Student: A tyrosine sits on a loop of our target, a bacterial DUF1905 domain-containing protein. How does the starting minibinder meet it?

The target is: MSQIGVNFKPGDKVIWWKRIPGGDYVYPVAAVVIALTAKRIKIQGDDDGEIVIRFVPPESLQKRESI

The starting binder is: DRRALARAVARARRAFRRYRGSPPARTMSSVLSLAIMGEPRNALLALRRVLDEPGRARFFADVKGASPAERARLERLVDRFERILERIVRAELQ

The two are predicted to dock like this:
Amino acid sequence: MSQIGVNFKPGDKVIWWKRIPGGDYVYPVAAVVIALTAKRIKIQGDDDGEIVIRFVPPESLQKRESI
Amino acid sequence: DRRALARAVARARRAFRRYRGSPPARTMSSVLSLAIMGEPRNALLALRRVLDEPGRARFFADVKGASPAERARLERLVDRFERILERIVRAELQ
């Protein structure tokens, strides 16, 4: 759960804020929530053209706004 | 405005391509992808965050191998991209 109380569900469109080792950089990975686990969220994302599946902490995710 | 956005994205992608091993270039590539996905609010929020995390000056200084003139050009391309995103987002809020 993020500090703003955002709950994630399978199918949610998210930004995964991936940290770059050794620096102050984060970069956004467009992703979709696949599943929730006890402490992590399974996502599928497009990381610089590569489709990846990762289990990430909820605080690294931000919902993507739809208008 | 969508044609202007696509042109700005293409120009920024071309300019950052030769620096793709550096964290600023990889970061910018991800932001530019969000803009193409038709999510301009998300792209603008992401752009602002990625520039703010290291600080704007440091972001461009960290483009390894770029001359000061090249870094200034990269910054101008990013500024134009940001202005176009701001215009699109403003229009969508109305």
């Amino acid at each position: 759960m993020s500090q703003i109380g955002v709950n994630f569900k399978p199918g949610d469109k998210v930004i995964w804020w991936k940290r770059i080792p050794g620096g102050d950089y984060v970069y956004p990975v467009a992703a979709v929530v696949i599943a929730l686990t006890a402490k992590r969220i399974k996502i599928q994302g497009d990381d610089d053209g590569e489709i990846v599946i990762r289990f990430v902490p909820p605080e690294s995710l931000q919902k993507r706004e739809s208008i | 405005d969508r044609r202007a956005l696509a042109r700005a994205v293409a120009r920024a992608r071309r300019a950052f391509r030769r620096y793709r091993g550096s964290p600023p270039a990889r970061t910018m590539s991800s932001v530019l992808s969000l803009a193409i996905m038709g999510e301009p609010r998300n792209a603008l929020l992401a752009l602002r965050r990625v520039l703010d995390e290291p600080g704007r000056a440091r972001f461009f200084a960290d483009v390894k191998g770029a001359s000061p003139a090249e870094r200034a050009r990269l910054e101008r391309l990013v500024d134009r991209f940001e202005r176009i995103l701001e215009r699109i987002v403003r229009a969508e809020l109305q």

Tutor: Every structure and binding effect here is computed, not measured. That tyrosine, target Y25, lies against binder P23, P24, P54 and F59, and hydrogen-bonds to binder D62. The binder's second and third helices cover target W17, Y27 and P28, and the third also reaches target R64, E65 and I67.

Student: What happens to binding if we change the binder from R to L at position 49?

Tutor: Predicted binding gets weaker. R49, in helix 3, rests on target W17. Leucine removes a positive charge near target R19, but the mutant has no reliable pose. Arginine's long chain may cover the tryptophan better.

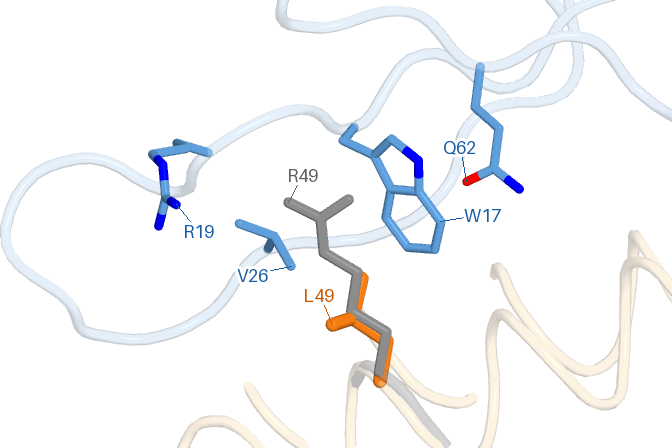
R to L at position 49, with the old side chain gray, the new one orange, and target W17, R19, V26 and Q62 blue. The close-ups each come from a single predicted structure, whose polar contacts are dashed; the description keeps to bonds found in a majority of the models.

Student: Would A to R at position 10 be a step backward?

Tutor: No, the prediction is more like standing still. Neither side chain keeps contact with the target from this spot in helix 1.

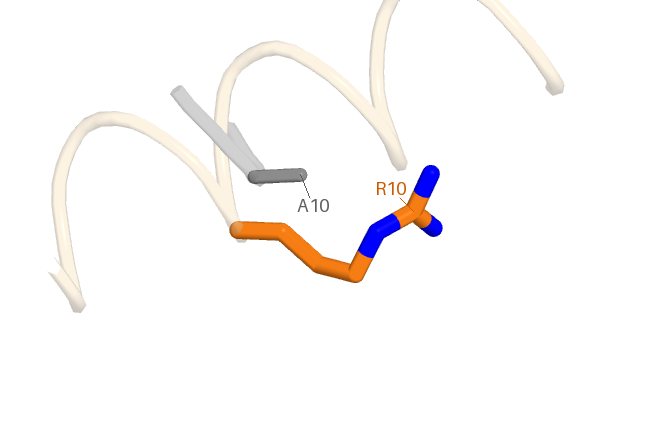
A to R at position 10, with no target residue near enough to draw.

Student: What does R to W at position 41 do to affinity?

Tutor: Predicted affinity holds steady. This helix 3 position loses its salt bridge to target E65 but still touches target I67. Nonpolar contact from the ring may offset the loss.

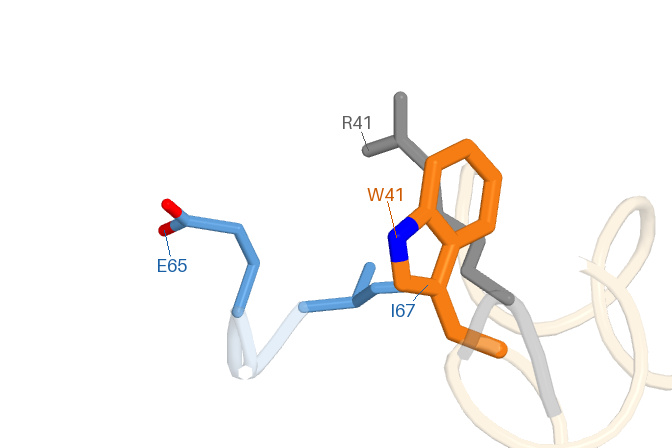
R to W at position 41, beside target E65 and I67.

Student: Does A to M at position 46 gain affinity?

Tutor: No, computed affinity is about unchanged. Alanine, in helix 3, touches target W17 and P28, while methionine touches I15 and P28. Other contacts come and go, apparently balancing out.

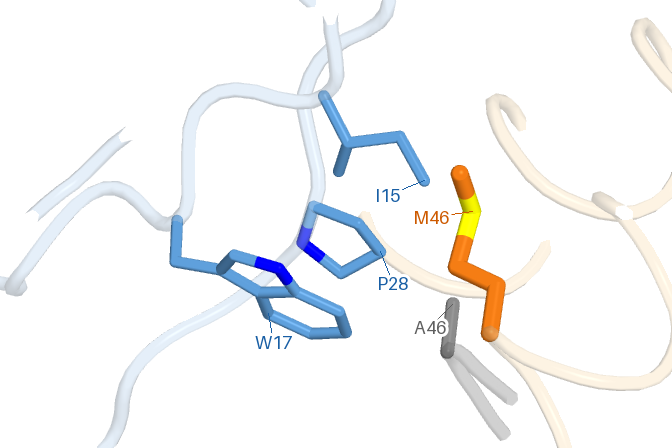
A to M at position 46, with target I15, W17 and P28.

Student: Tell me whether V to I at position 31 binds better or worse than the running best.

Tutor: Worse, by prediction. V31, in helix 2, sits against target P28, and the mutant cannot be placed with confidence. Perhaps there is no room for an extra carbon.

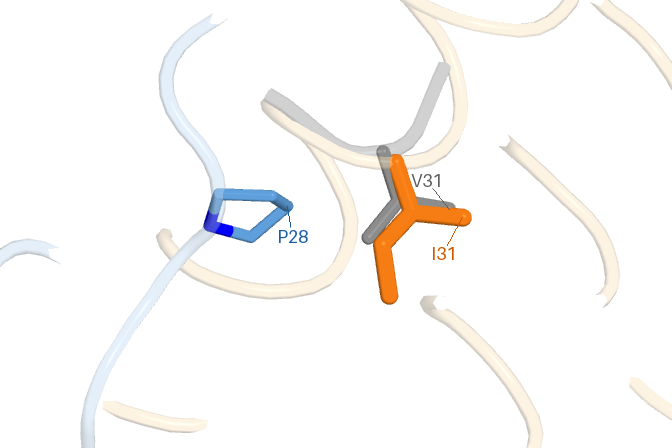
V to I at position 31, beside target P28.

Student: What happens if we go with R to H at position 58?

Tutor: Modelled binding is roughly unchanged. Arginine, in helix 4, forms a salt bridge with target D24, whereas histidine only grazes D24 and Y25, and some contacts elsewhere fade. That bridge seems dispensable.

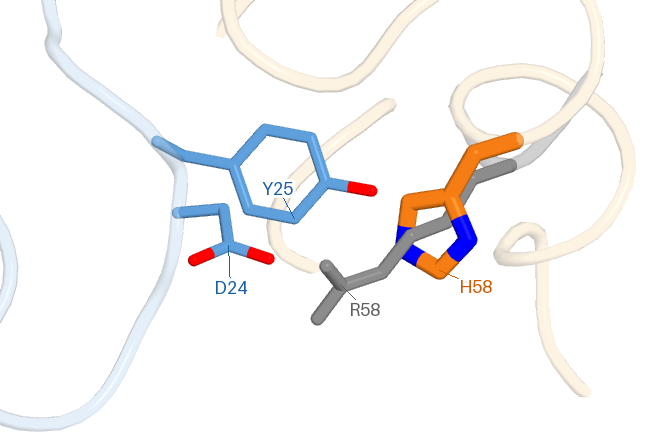
R to H at position 58, with target D24 and Y25.

Student: Would R to L at position 41 set the binder back?

Tutor: No, it is a predicted step forward, and replaces the start as the running best. Leucine trades the salt bridge for packing against target E65 and keeps touching I67. Binder L93 also reaches target I67, and binder R26 meets target I20. Leucine may fit this patch more neatly than arginine or tryptophan.

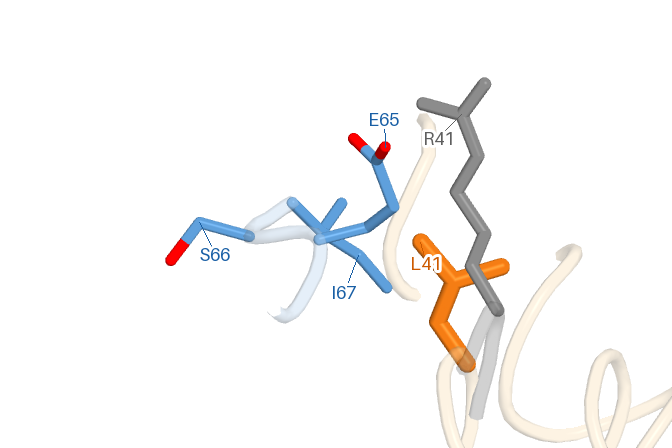
R to L at position 41, with target E65, S66 and I67.

Student: What does T to G at position 27 do to affinity?

Tutor: It lowers predicted affinity sharply. T27 leans on target Y27, and with glycine no dependable pose emerges. Removing the side chain probably costs that packing and may loosen helix 2.

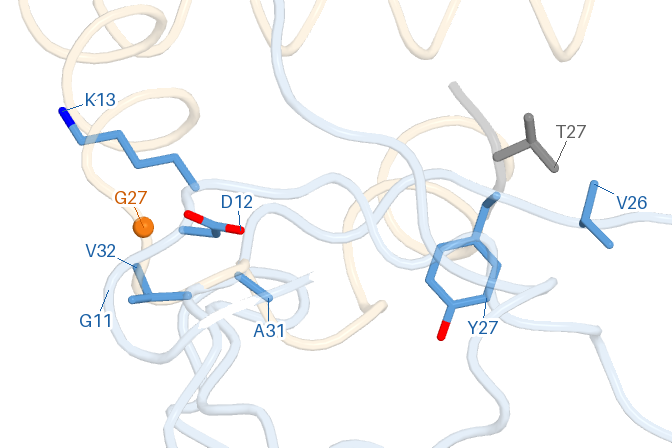
T to G at position 27, laid onto the earlier design's pose, with target residues including V26 and Y27.

Student: Is A to F at position 46 a gain in affinity?

Tutor: No, it reduces expected affinity, and the binder's placement becomes uncertain. The space by target W17 and P28 accepts flexible methionine, but perhaps not a rigid ring.

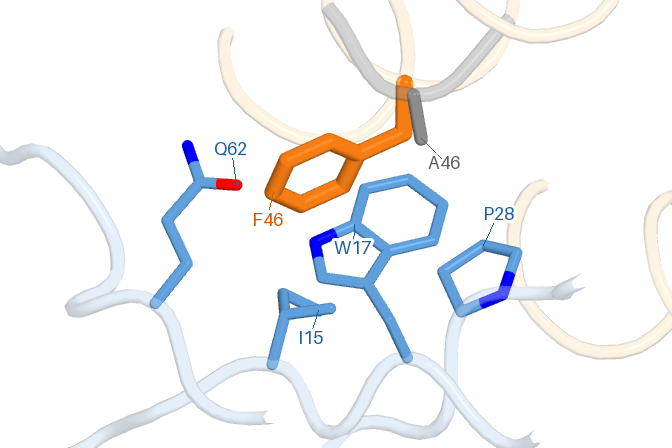
A to F at position 46, with target I15, W17, P28 and Q62.

Student: Is L to S at position 41 better or worse than the running best?

Tutor: Worse in predicted binding. Leucine lies against target E65 and I67, but serine only brushes I67, and binder L93 loses its contact there too. Serine is probably too small and polar, so leucine stays.

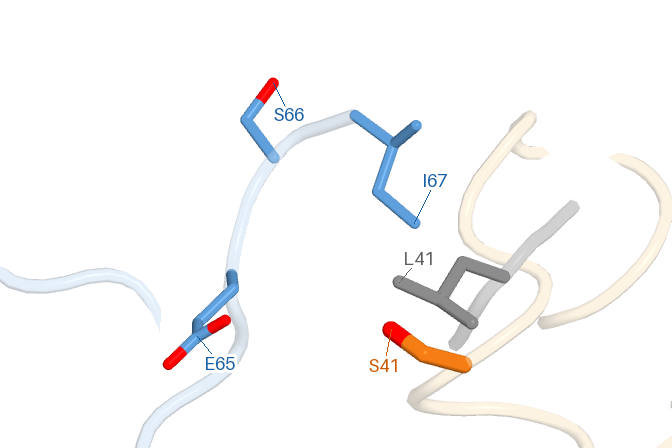
L to S at position 41, with target E65, S66 and I67.

Student: What happens to binding with P to K at position 24?

Tutor: It is predicted to get much weaker. P24 meets target Y25 near the start of helix 2, and the mutant finds no convincing pose. Proline's rigid ring may shape that turn in a way flexible lysine cannot.

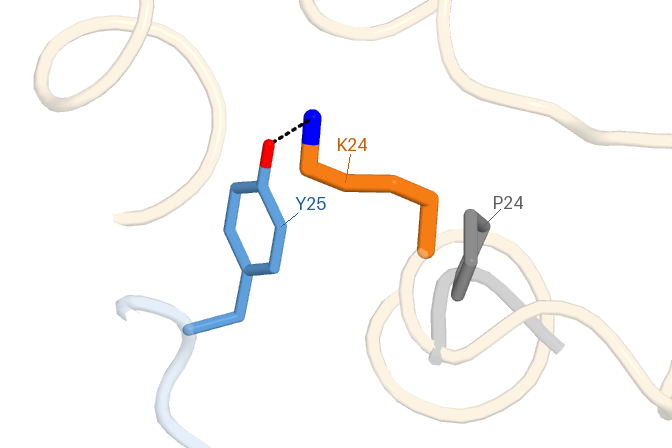
P to K at position 24, beside target Y25.

Student: Would S to G at position 30 be a step backward?

Tutor: No, a computed step forward, and it is kept. Serine, in helix 2, touches target Y27 and P28, while glycine hardly reaches P28. Binder L34 shifts from target P28 to I15, and binder V31 leaves P28. These contacts don't explain the gain, though reduced crowding might.

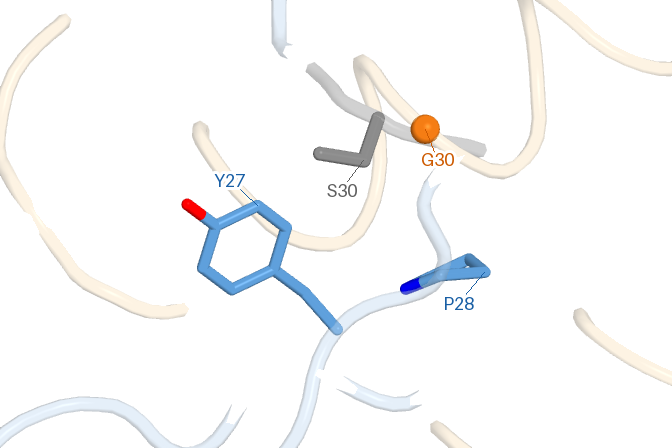
S to G at position 30, with target Y27 and P28.

Student: What does T to V at position 27 do to affinity?

Tutor: It raises predicted affinity, so valine joins the running best. Threonine touches target Y27, while valine touches both Y25 and Y27. Binder V31 and L34 return to target P28, though some other contacts lapse. A methyl in place of a hydroxyl likely suits these aromatic neighbors, keeping the bulk that glycine lacks.

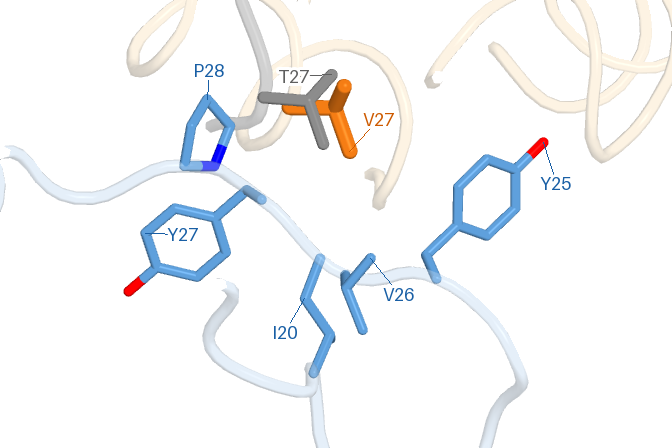
T to V at position 27, with target I20, Y25, V26, Y27 and P28.

Student: Does N to K at position 42 gain affinity?

Tutor: No, modelled affinity falls steeply. N42, in helix 3, lies against target R64 and E65 and hydrogen-bonds to the E65 backbone. The mutant has no trustworthy pose. Lysine probably cannot reproduce that bond's geometry, and R64 may repel it.

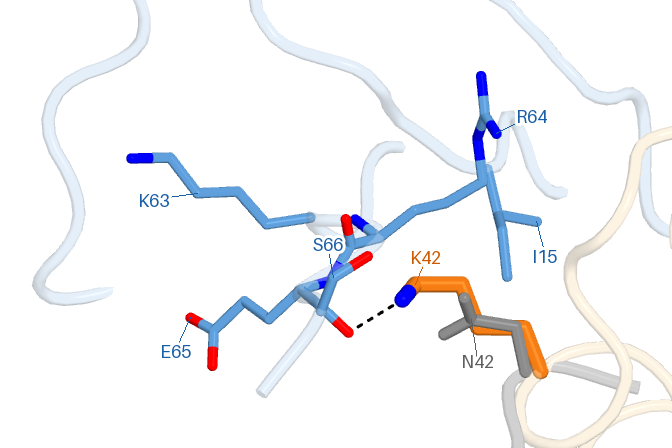
N to K at position 42, with target residues including K63, R64 and E65.

Student: Tell me whether A to E at position 46 leaves binding better or worse.

Tutor: Far worse, as predicted. Glutamate touches target W17 as alanine does, but binder E39 loses its salt bridge to target R64, and binder N42 slips off R64 too, despite new contacts elsewhere. Burying a charge in this nonpolar patch is likely costly.

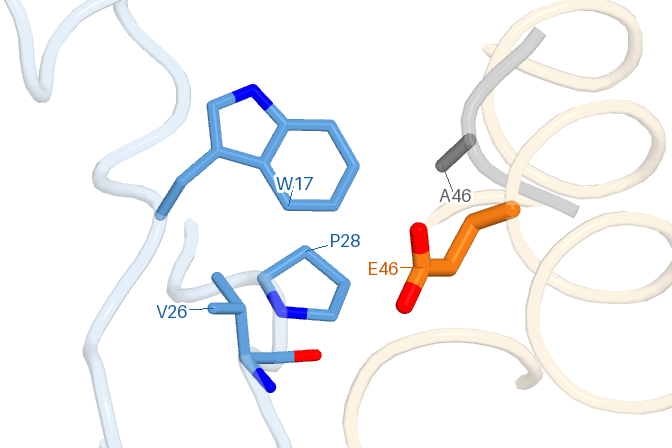
A to E at position 46, with target W17, V26 and P28.

Student: What happens if we go with L to T at position 34?

Tutor: Computed binding gets much weaker. L34, in helix 2, covers target P28, and the mutant's pose is uncertain. Shorter, polar threonine probably cannot fill that space, and it favors a helix less.

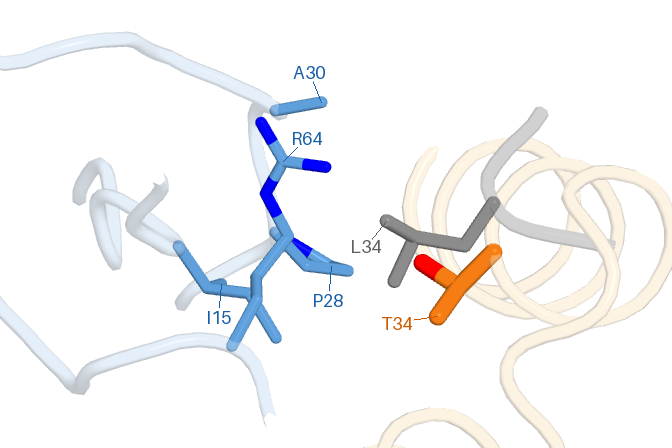
L to T at position 34, with target I15, P28, A30 and R64.

Student: Would L to A at position 85 be a step backward?

Tutor: No, predicted binding improves, and the change is kept. Neither residue holds a target contact from helix 5, although binder P24 regains target Y25. The cause is unclear and may be an indirect shift in helix packing.

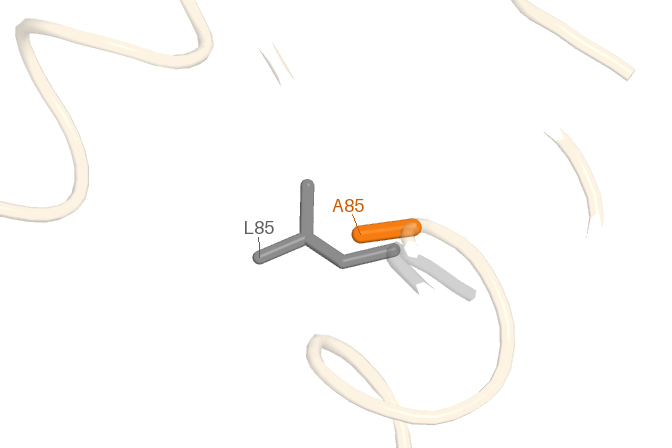
L to A at position 85, with no target residue near enough to draw.

Student: Which design comes out best overall?

Tutor: The one combining R to L at position 41, S to G at position 30, T to V at position 27 and L to A at position 85. It is predicted to bind far better than the start, with a confidently modelled interface.

Its sequence is: DRRALARAVARARRAFRRYRGSPPARVMSGVLSLAIMGEPLNALLALRRVLDEPGRARFFADVKGASPAERARLERLVDRFERIAERIVRAELQ

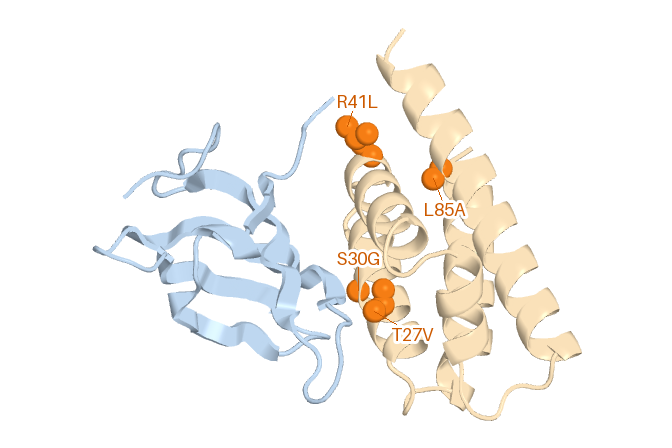
The final complex, with the target pale blue, the binder pale orange, and side chains that differ from the start as orange spheres.

Student: So what does this target want from a binder?

Tutor: The predictions favor closely fitted, mostly nonpolar packing. Around target Y25 and Y27, that means binder P24 and V27, accompanied by F59 and a hydrogen bond from D62. Over target I15, W17 and P28, it means tiny G30, nonpolar V31 and L34, small A46 and long R49. Along target R64, E65 and I67, it means medium-sized, nonpolar L41 and the amide of N42 bonding to the target's backbone. Away from the interface, alanine is favored over leucine at binder position 85.

The salt bridges from binder positions 41 and 58 appear optional. In the binder, the predictions argue against lysine at 24 or 42, glutamate or phenylalanine at 46, isoleucine at 31, leucine at 49, and shrinking the side chains at 27, 34 or 41 below their final size.